Nanobody designs against a Streptomyces NAD(P)-dependent oxidoreductase

A strand tyrosine was the landmark of this site on a Streptomyces NAD(P)-dependent oxidoreductase, and the nanobody's CDR3 lay against it. Every structure and effect on binding described here came from a computer model's assessment of the interface, with nothing measured.

Target sequence: MSDTTPEPTTVTVIGLGNLGQVLARTFLDQGHKVTVWNRSPGKADELVARGATLAATPADAIAASDLVVICVLDYTAVRDLLTPAVGTLAGRVVVNVTSGIPDAARELGTWITGHGAAYVDGAVYAIPQTIGSPEAFVLYSGDEDAFGRYRTLLETLGRVEFVGSDAGLAAVYDVALLSGMYGMFAGFFQTVAVGGGGRAAGGGGAPPPPGAGRGG

Starting nanobody: QVQLVESGGGLVQAGDSLRVSCAGSGFFSSLKIMGWFRQAPGKEREFVASISRHGITNYADSVRGRFTISRDNAESMMYLQMNSLKPEDTAVYYCAATEFLIIGLGKPSYYEYWGQGTQVTVSS

Modelled complex:
């Protein structure tokens, strides 16, 4: 019986902090063609040894792939790196997994879309050793067709949930997850709590208080 | 490389207030979640409070309403304002942090960086 090997995808990863390096390595280990770029020199050496291509500029990195995954410090850094490269954005899909807030994701998405790219916002919930396994999960929001086009590649990072077409929605879930208000999204968070913690989905974990909000 | 150092612990009387601080160095702005844990003698380290880089807070039930966590990214500081202190709050208080978004905010093994702790003692 021959195995079905997934077709390689060409992907650019911009930002090689701790999370970005793990994302890029995970894509490489799954057989994808990876181009990387980071503002600080020296962060790409291990990735290049694994087969990544290091781009000289953000514009070169963006031009190398139809899919561009951005994983930098904050949204100011995203704007700063993209501004001199906006001429390379048309026709591309930008998946931004930089941590942000809902209104910032909406504003950035509008700006990126105004330059001809599709925008998907993502929130990676994982520790480094769980990325690439079912214990990690990533929430996505924004351009649903663009997300669907790359869903298989994005699933290599962990479990995937597209939460809606509003680019700010993935960041809204930070409020629930990081404040401990799990009852607002009980079905989803019960699945996540089992994957992220213990065997408590049915009975071991603390249930939400009676009367906790149940969002829709 | 991030290093965390707590300060501001001490001896106070029940009902008093105290503020403990956590100074960070290195890439402080990369820390997505910071938190306070405490450990009383003979007990396991327990969660007190957490704060995201964007200000989302969570508190243990035993301190909710009395303690306030805050974070100043520009000054690379995290604080815990502890009001209405009780003898049961006596513990070593540790600051903790991670560069990742995590589920299970109360699990010490999920935090990458730890300070050495500061003693808080609340007498009757």

Residues are numbered sequentially along each chain, without an antibody numbering scheme. That tyrosine, target Y125, and the loop from A126 onward met CDR3, while CDR2 rested on the target helix spanning D174 to S179. CDR1 and CDR2 also reached the target loops bearing L73 and S99. Each trial made swaps in the parent sequence, meaning the best design up to then, and was compared with it.

Trial 1. F100W/L105I changed two CDR3 residues. Binder F100 had sat against target N18, L19, A126, I127 and P128, and binder L105 against target L178. With these swaps, binding was predicted to weaken, and the parent was kept. The tryptophan reached the same five residues, but I105 made no stable contact and binder N58 left target S179. The larger ring gained no partners, and the β-branched isoleucine may have been the wrong shape to reach L178.

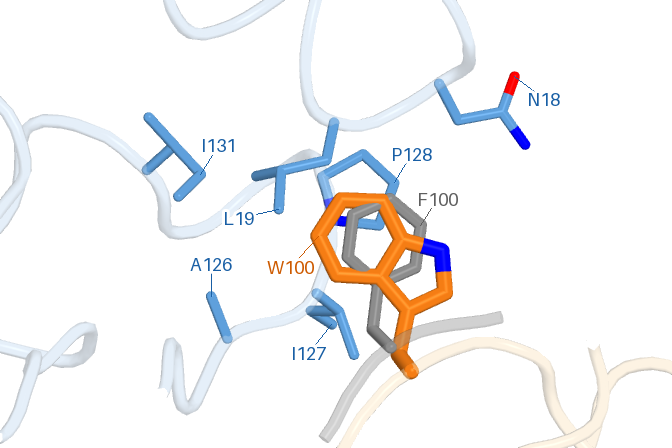
F100W beside target N18, L19, A126, I127 and P128, with the old side chain gray, the new one orange and target residues blue. Throughout, dashed lines are the polar contacts of just the one model drawn; the text follows the consensus of the predictions, so the two can differ.

Trial 2. S29A/I103L altered a CDR1 serine lying on target L73 and a CDR3 isoleucine lying on target Y125, F137, L177 and V192. Predicted binding improved, and this variant became the parent sequence. Binder A29 stayed on L73, while L103 kept only Y125 and L177, so the shorter contact list did not explain the gain. Alanine may have suited a leucine neighbor better than a hydroxyl did, or leucine may have fitted the hydrophobic patch more easily.

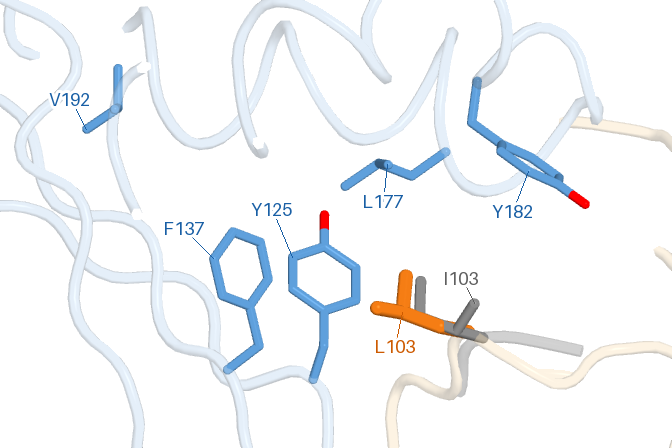
I103L among target Y125, F137, L177 and V192.

Trial 3. T57I/F100N replaced a CDR2 threonine that grazed target L178 and S179, along with the CDR3 phenylalanine on target N18, L19, A126 and P128. The variant's predicted affinity fell sharply, and it was dropped. The model could not place the nanobody with confidence. A small polar amide would cover leucine and proline poorly, which made F100N a plausible cause, although T57I may have contributed.

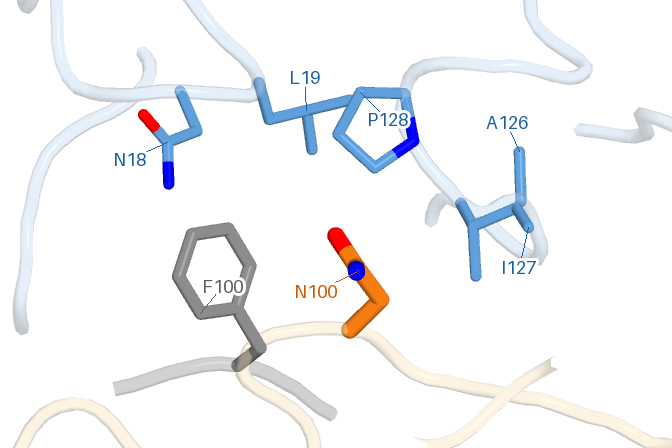
F100N with target N18, L19, A126 and P128.

Trial 4. H54K/I102Y changed the CDR2 histidine resting on target S99, G100 and I101, and a CDR3 isoleucine that only brushed target Y125, A126, I127 and L178. Once both swaps were made, the hold on the target was expected to be far weaker, so the parent stood. No reliable binding mode emerged. A flexible, charged lysine may have been a poor substitute for a flat ring against that loop, or the tyrosine may have lacked room.

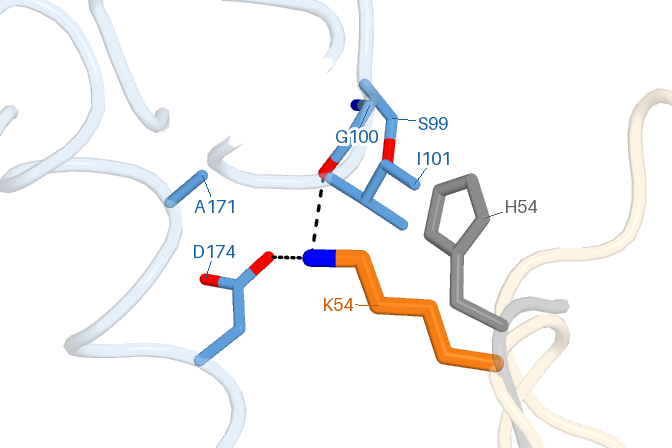
H54K beside target S99, G100 and I101.

Trial 5. F100Y/Y110W enlarged two CDR3 aromatics, the first previously on target N18, L19, A126 and P128, the second on target I127. The result was a large loss of predicted binding, and neither swap was kept. The nanobody shifted, leaving Y100 on target L19, I127 and P128 and W110 only skimming I127. Binder L101 picked up target D174, but binder A29 and R53 lost target L73 and binder H54 lost target S99. Extra bulk at one edge may have levered the other loops away.

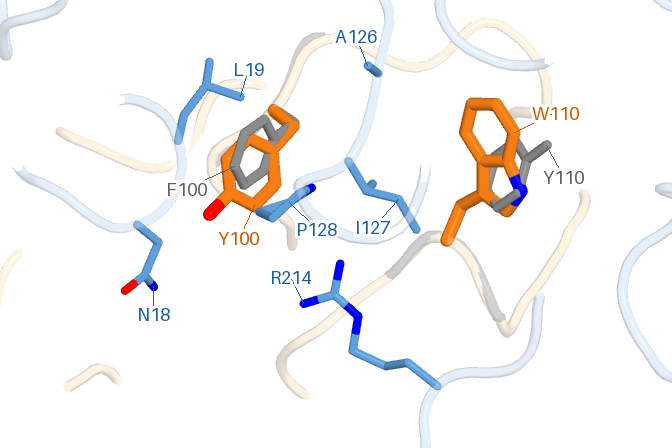
F100Y/Y110W near target L19, I127 and P128, with the old binder laid onto the new pose.

Trial 6. I102F/L105I changed two CDR3 residues: the isoleucine in light contact with target Y125 to I127 and L178, and the leucine on target L178. Computed affinity dropped steeply, and the parent was retained. No dependable pose was found. Both aromatics tried at binder position 102 had now accompanied this result, suggesting limited space, though L105I had also appeared in a weaker variant before.

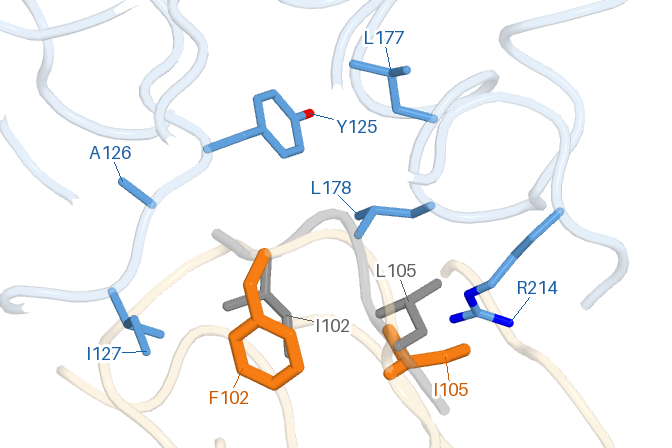
I102F/L105I with target Y125, A126, I127 and L178.

Trial 7. A29P/Y113L replaced the CDR1 alanine on target L73 and a CDR3 tyrosine at the fringe of target N18. With this pair, the interaction was predicted to weaken, and the variant was set aside. Binder P29 only grazed L73 and L113 had no lasting contact, although binder F100 regained target I127. Proline may have bent CDR1 unfavorably, or the tyrosine may have been supporting CDR3.

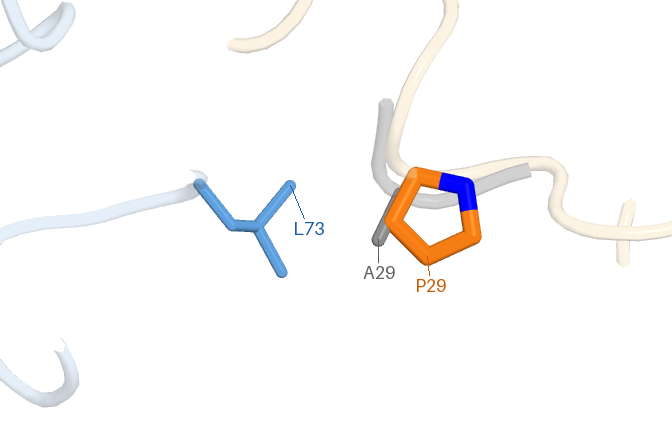
A29P next to target L73.

Trial 8. K32L/E112Q removed two charges, a CDR1 lysine lying against target S99 and a CDR3 glutamate just reaching target N18. Modelled binding improved, and both swaps entered the parent sequence. The new residues kept the same contacts. Binder H54 now formed a hydrogen bond to target S99 in place of simple packing, while binder F100 lost target A126. Neither charge had made a salt bridge with the target, so neutral side chains may have been easier to bury.

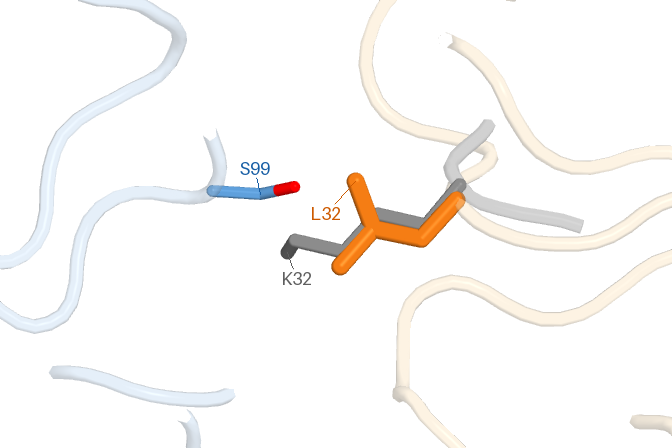
K32L against target S99.

Trial 9. G104P changed a single CDR3 glycine that had no consistent contact with the target. Predicted affinity increased, and the proline was carried forward. It made no consistent contact either, but the pose moved and binder N58 gained a hydrogen bond to the backbone of target L178. Proline restricts the backbone, so it probably steadied the turn between binder L103 and L105, both of which met the target.

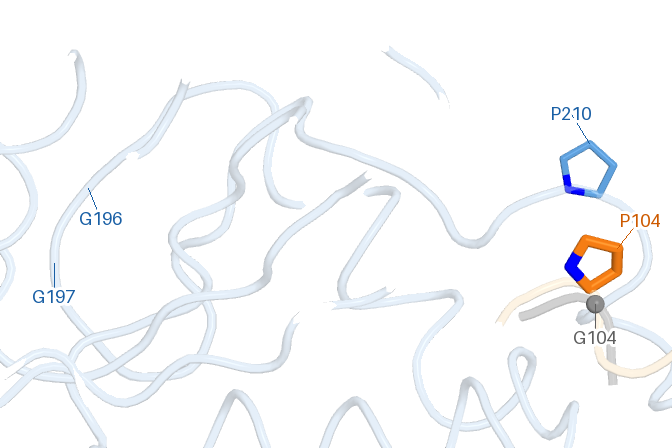
G104P with target G196, G197 and P210.

Trial 10. F27L/L101K changed a CDR1 phenylalanine on target L73 and the CDR3 leucine that lay on target Y125 and shared a backbone hydrogen bond with target A126. Binding was expected to stay about the same, so the parent was unchanged. Binder K101 preserved both interactions and added a salt bridge to target D174. However, L27 lost L73, and binder N58 lost its bond to target L178. Gains and losses may have cancelled, with the lysine's long aliphatic stem standing in for leucine.

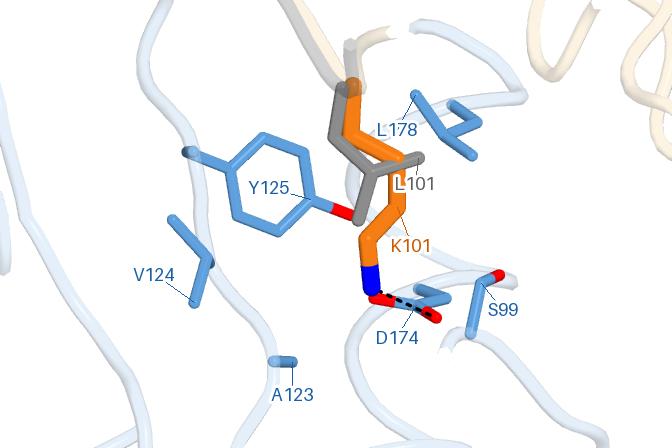
L101K near target Y125 and D174.

Trial 11. I33R/R53V replaced the CDR1 isoleucine on target L178 and the CDR2 arginine hydrogen-bonded to the backbone of target L73. Predicted binding deteriorated severely, and the pair was discarded. The model settled on no trustworthy arrangement. Valine cannot make that side-chain hydrogen bond, and arginine at binder position 33 would put a charge against a leucine. Either could have been enough.

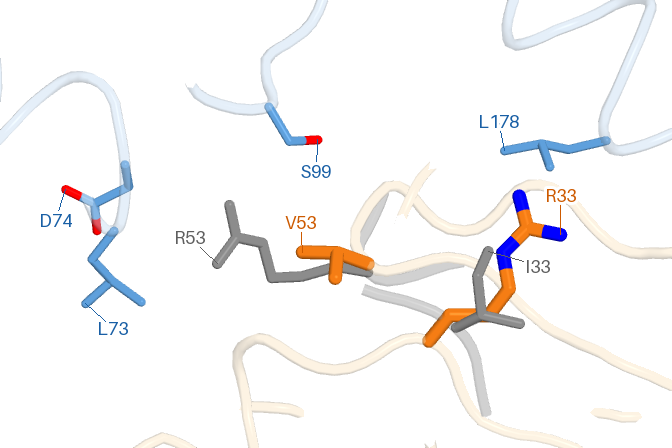
I33R/R53V overlaid on the parent's pose, with target L73, D74, S99 and L178.

Trial 12. S52R/Y59F altered two CDR2 residues, a serine lightly touching target L178 and a tyrosine with no regular target contact. The variant's computed affinity was far lower, and the parent remained. Binder R52 made a hydrogen bond to target S99, a salt bridge to D174 and contact with L178, while F59 stayed clear. The pose shifted, and binder L101 gained target A123 and V124, but binder I33 lost L178 and binder H54 lost S99 and G100. The arginine seems to have won its contacts by displacing established ones.

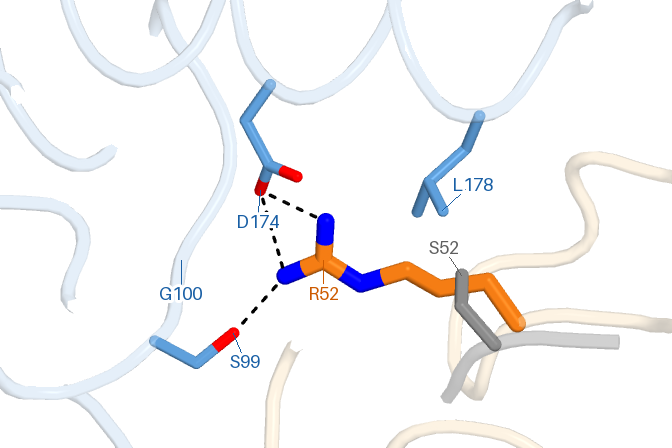
S52R among target S99, G100, D174 and L178.

Trial 13. R53L/E99L replaced two hydrogen-bonding residues, the CDR2 arginine at the backbone of target L73 and the CDR3 glutamate at target N18. With these swaps, binding was predicted to weaken greatly, and neither was adopted. No confident placement was obtained. Leucine can supply neither bond, so polar anchors that oriented the nanobody may have been lost, although the two effects could not be separated.

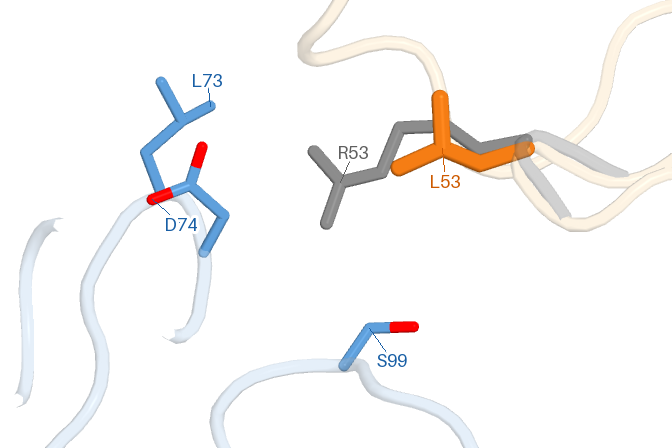
R53L overlaid on the parent's pose, with target L73, D74 and S99.

Trial 14. L103I alone restored the original CDR3 residue where leucine now lay on target Y125, F137 and L177. Modelled binding suffered heavily, and the leucine stayed. The variant had no reliable pose, which showed that this position mattered in the current parent. Isoleucine had been accommodated in the starting design, so its β-branch may have become awkward beside binder P104.

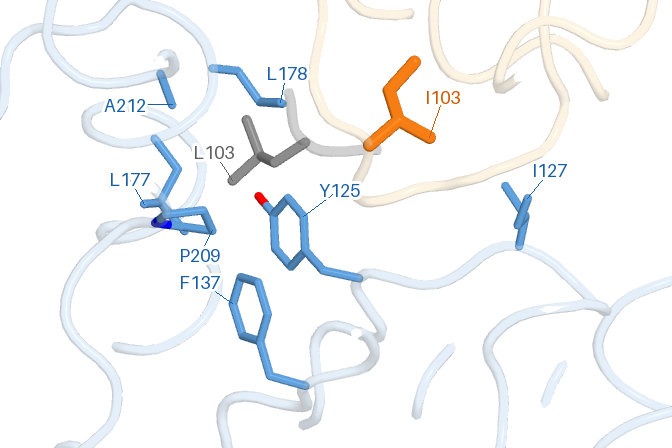
L103I overlaid on the parent's pose, with target Y125, F137 and L177.

Trial 15. Y59R/L103F changed the CDR2 tyrosine that had no regular contact and the CDR3 leucine on target Y125, F137 and L177. Predicted affinity was roughly maintained, and the parent was kept. Binder F103 covered the same three residues and R59 grazed target G202. Binder L101 gained target A123, while binder N58 lost its bond to target L178. Like leucine, phenylalanine is unbranched at the β-carbon, so shape near the backbone may have mattered more than size.

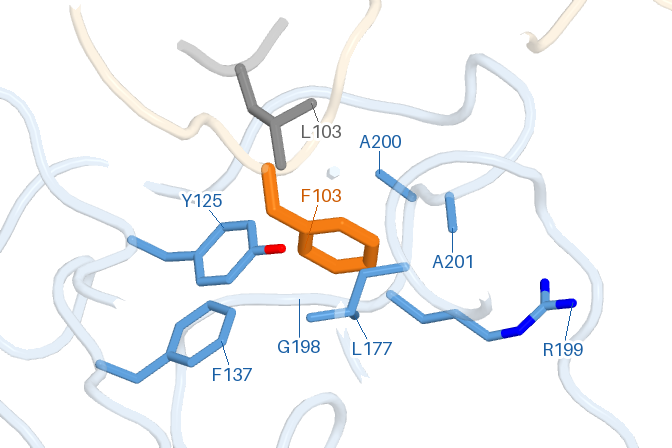
L103F among target Y125, F137 and L177.

The best design came from trial 9 and carried S29A/K32L/I103L/G104P/E112Q. Its predicted binding was far better than that of the start, and its interface was modelled with confidence.

Final nanobody: QVQLVESGGGLVQAGDSLRVSCAGSGFFASLLIMGWFRQAPGKEREFVASISRHGITNYADSVRGRFTISRDNAESMMYLQMNSLKPEDTAVYYCAATEFLILPLGKPSYYQYWGQGTQVTVSS

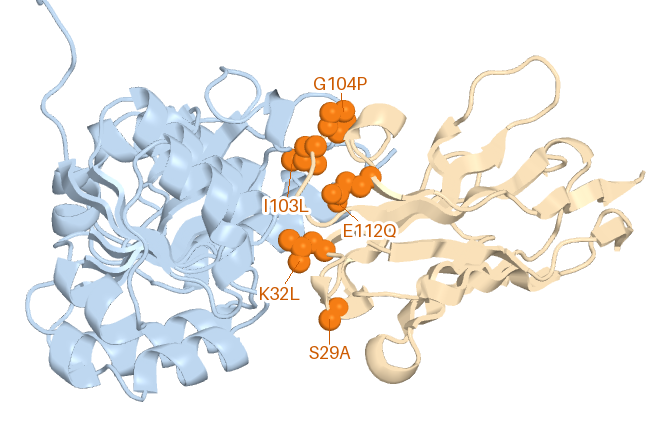
The final complex, with the target pale blue, the binder pale orange and side chains that differ from the start as orange spheres.

The predictions favored hydrophobic coverage held in place by a few hydrogen bonds. The target's Y125, F137 and L177 patch was best served by leucine at binder position 103, with phenylalanine apparently tolerated and proline preferred to glycine at 104. Target N18, L19, I127 and P128 suited binder F100, with binder Y110 also on I127. Target L178 was covered by binder I33, I56 and L105. Binder F27 and A29 lay on target L73, and the neutral binder L32 on target S99.

The favored hydrogen bonds ran from binder R53 to the target L73 backbone, binder H54 to target S99, binder N58 to the target L178 backbone and binder E99 to target N18. Binder position 101 paired its backbone with target A126 and appeared to accept leucine or lysine.

The clearest swap to avoid was isoleucine at binder position 103 in the final background. Evidence from paired swaps also argued against replacing F100, aromatics at 102, isoleucine at 105, arginine at 33 or 52, and aliphatic residues at 53 or 99. Neither variant with a salt bridge to target D174 improved predicted binding, so new contacts seemed worth pursuing only if the existing ones survived.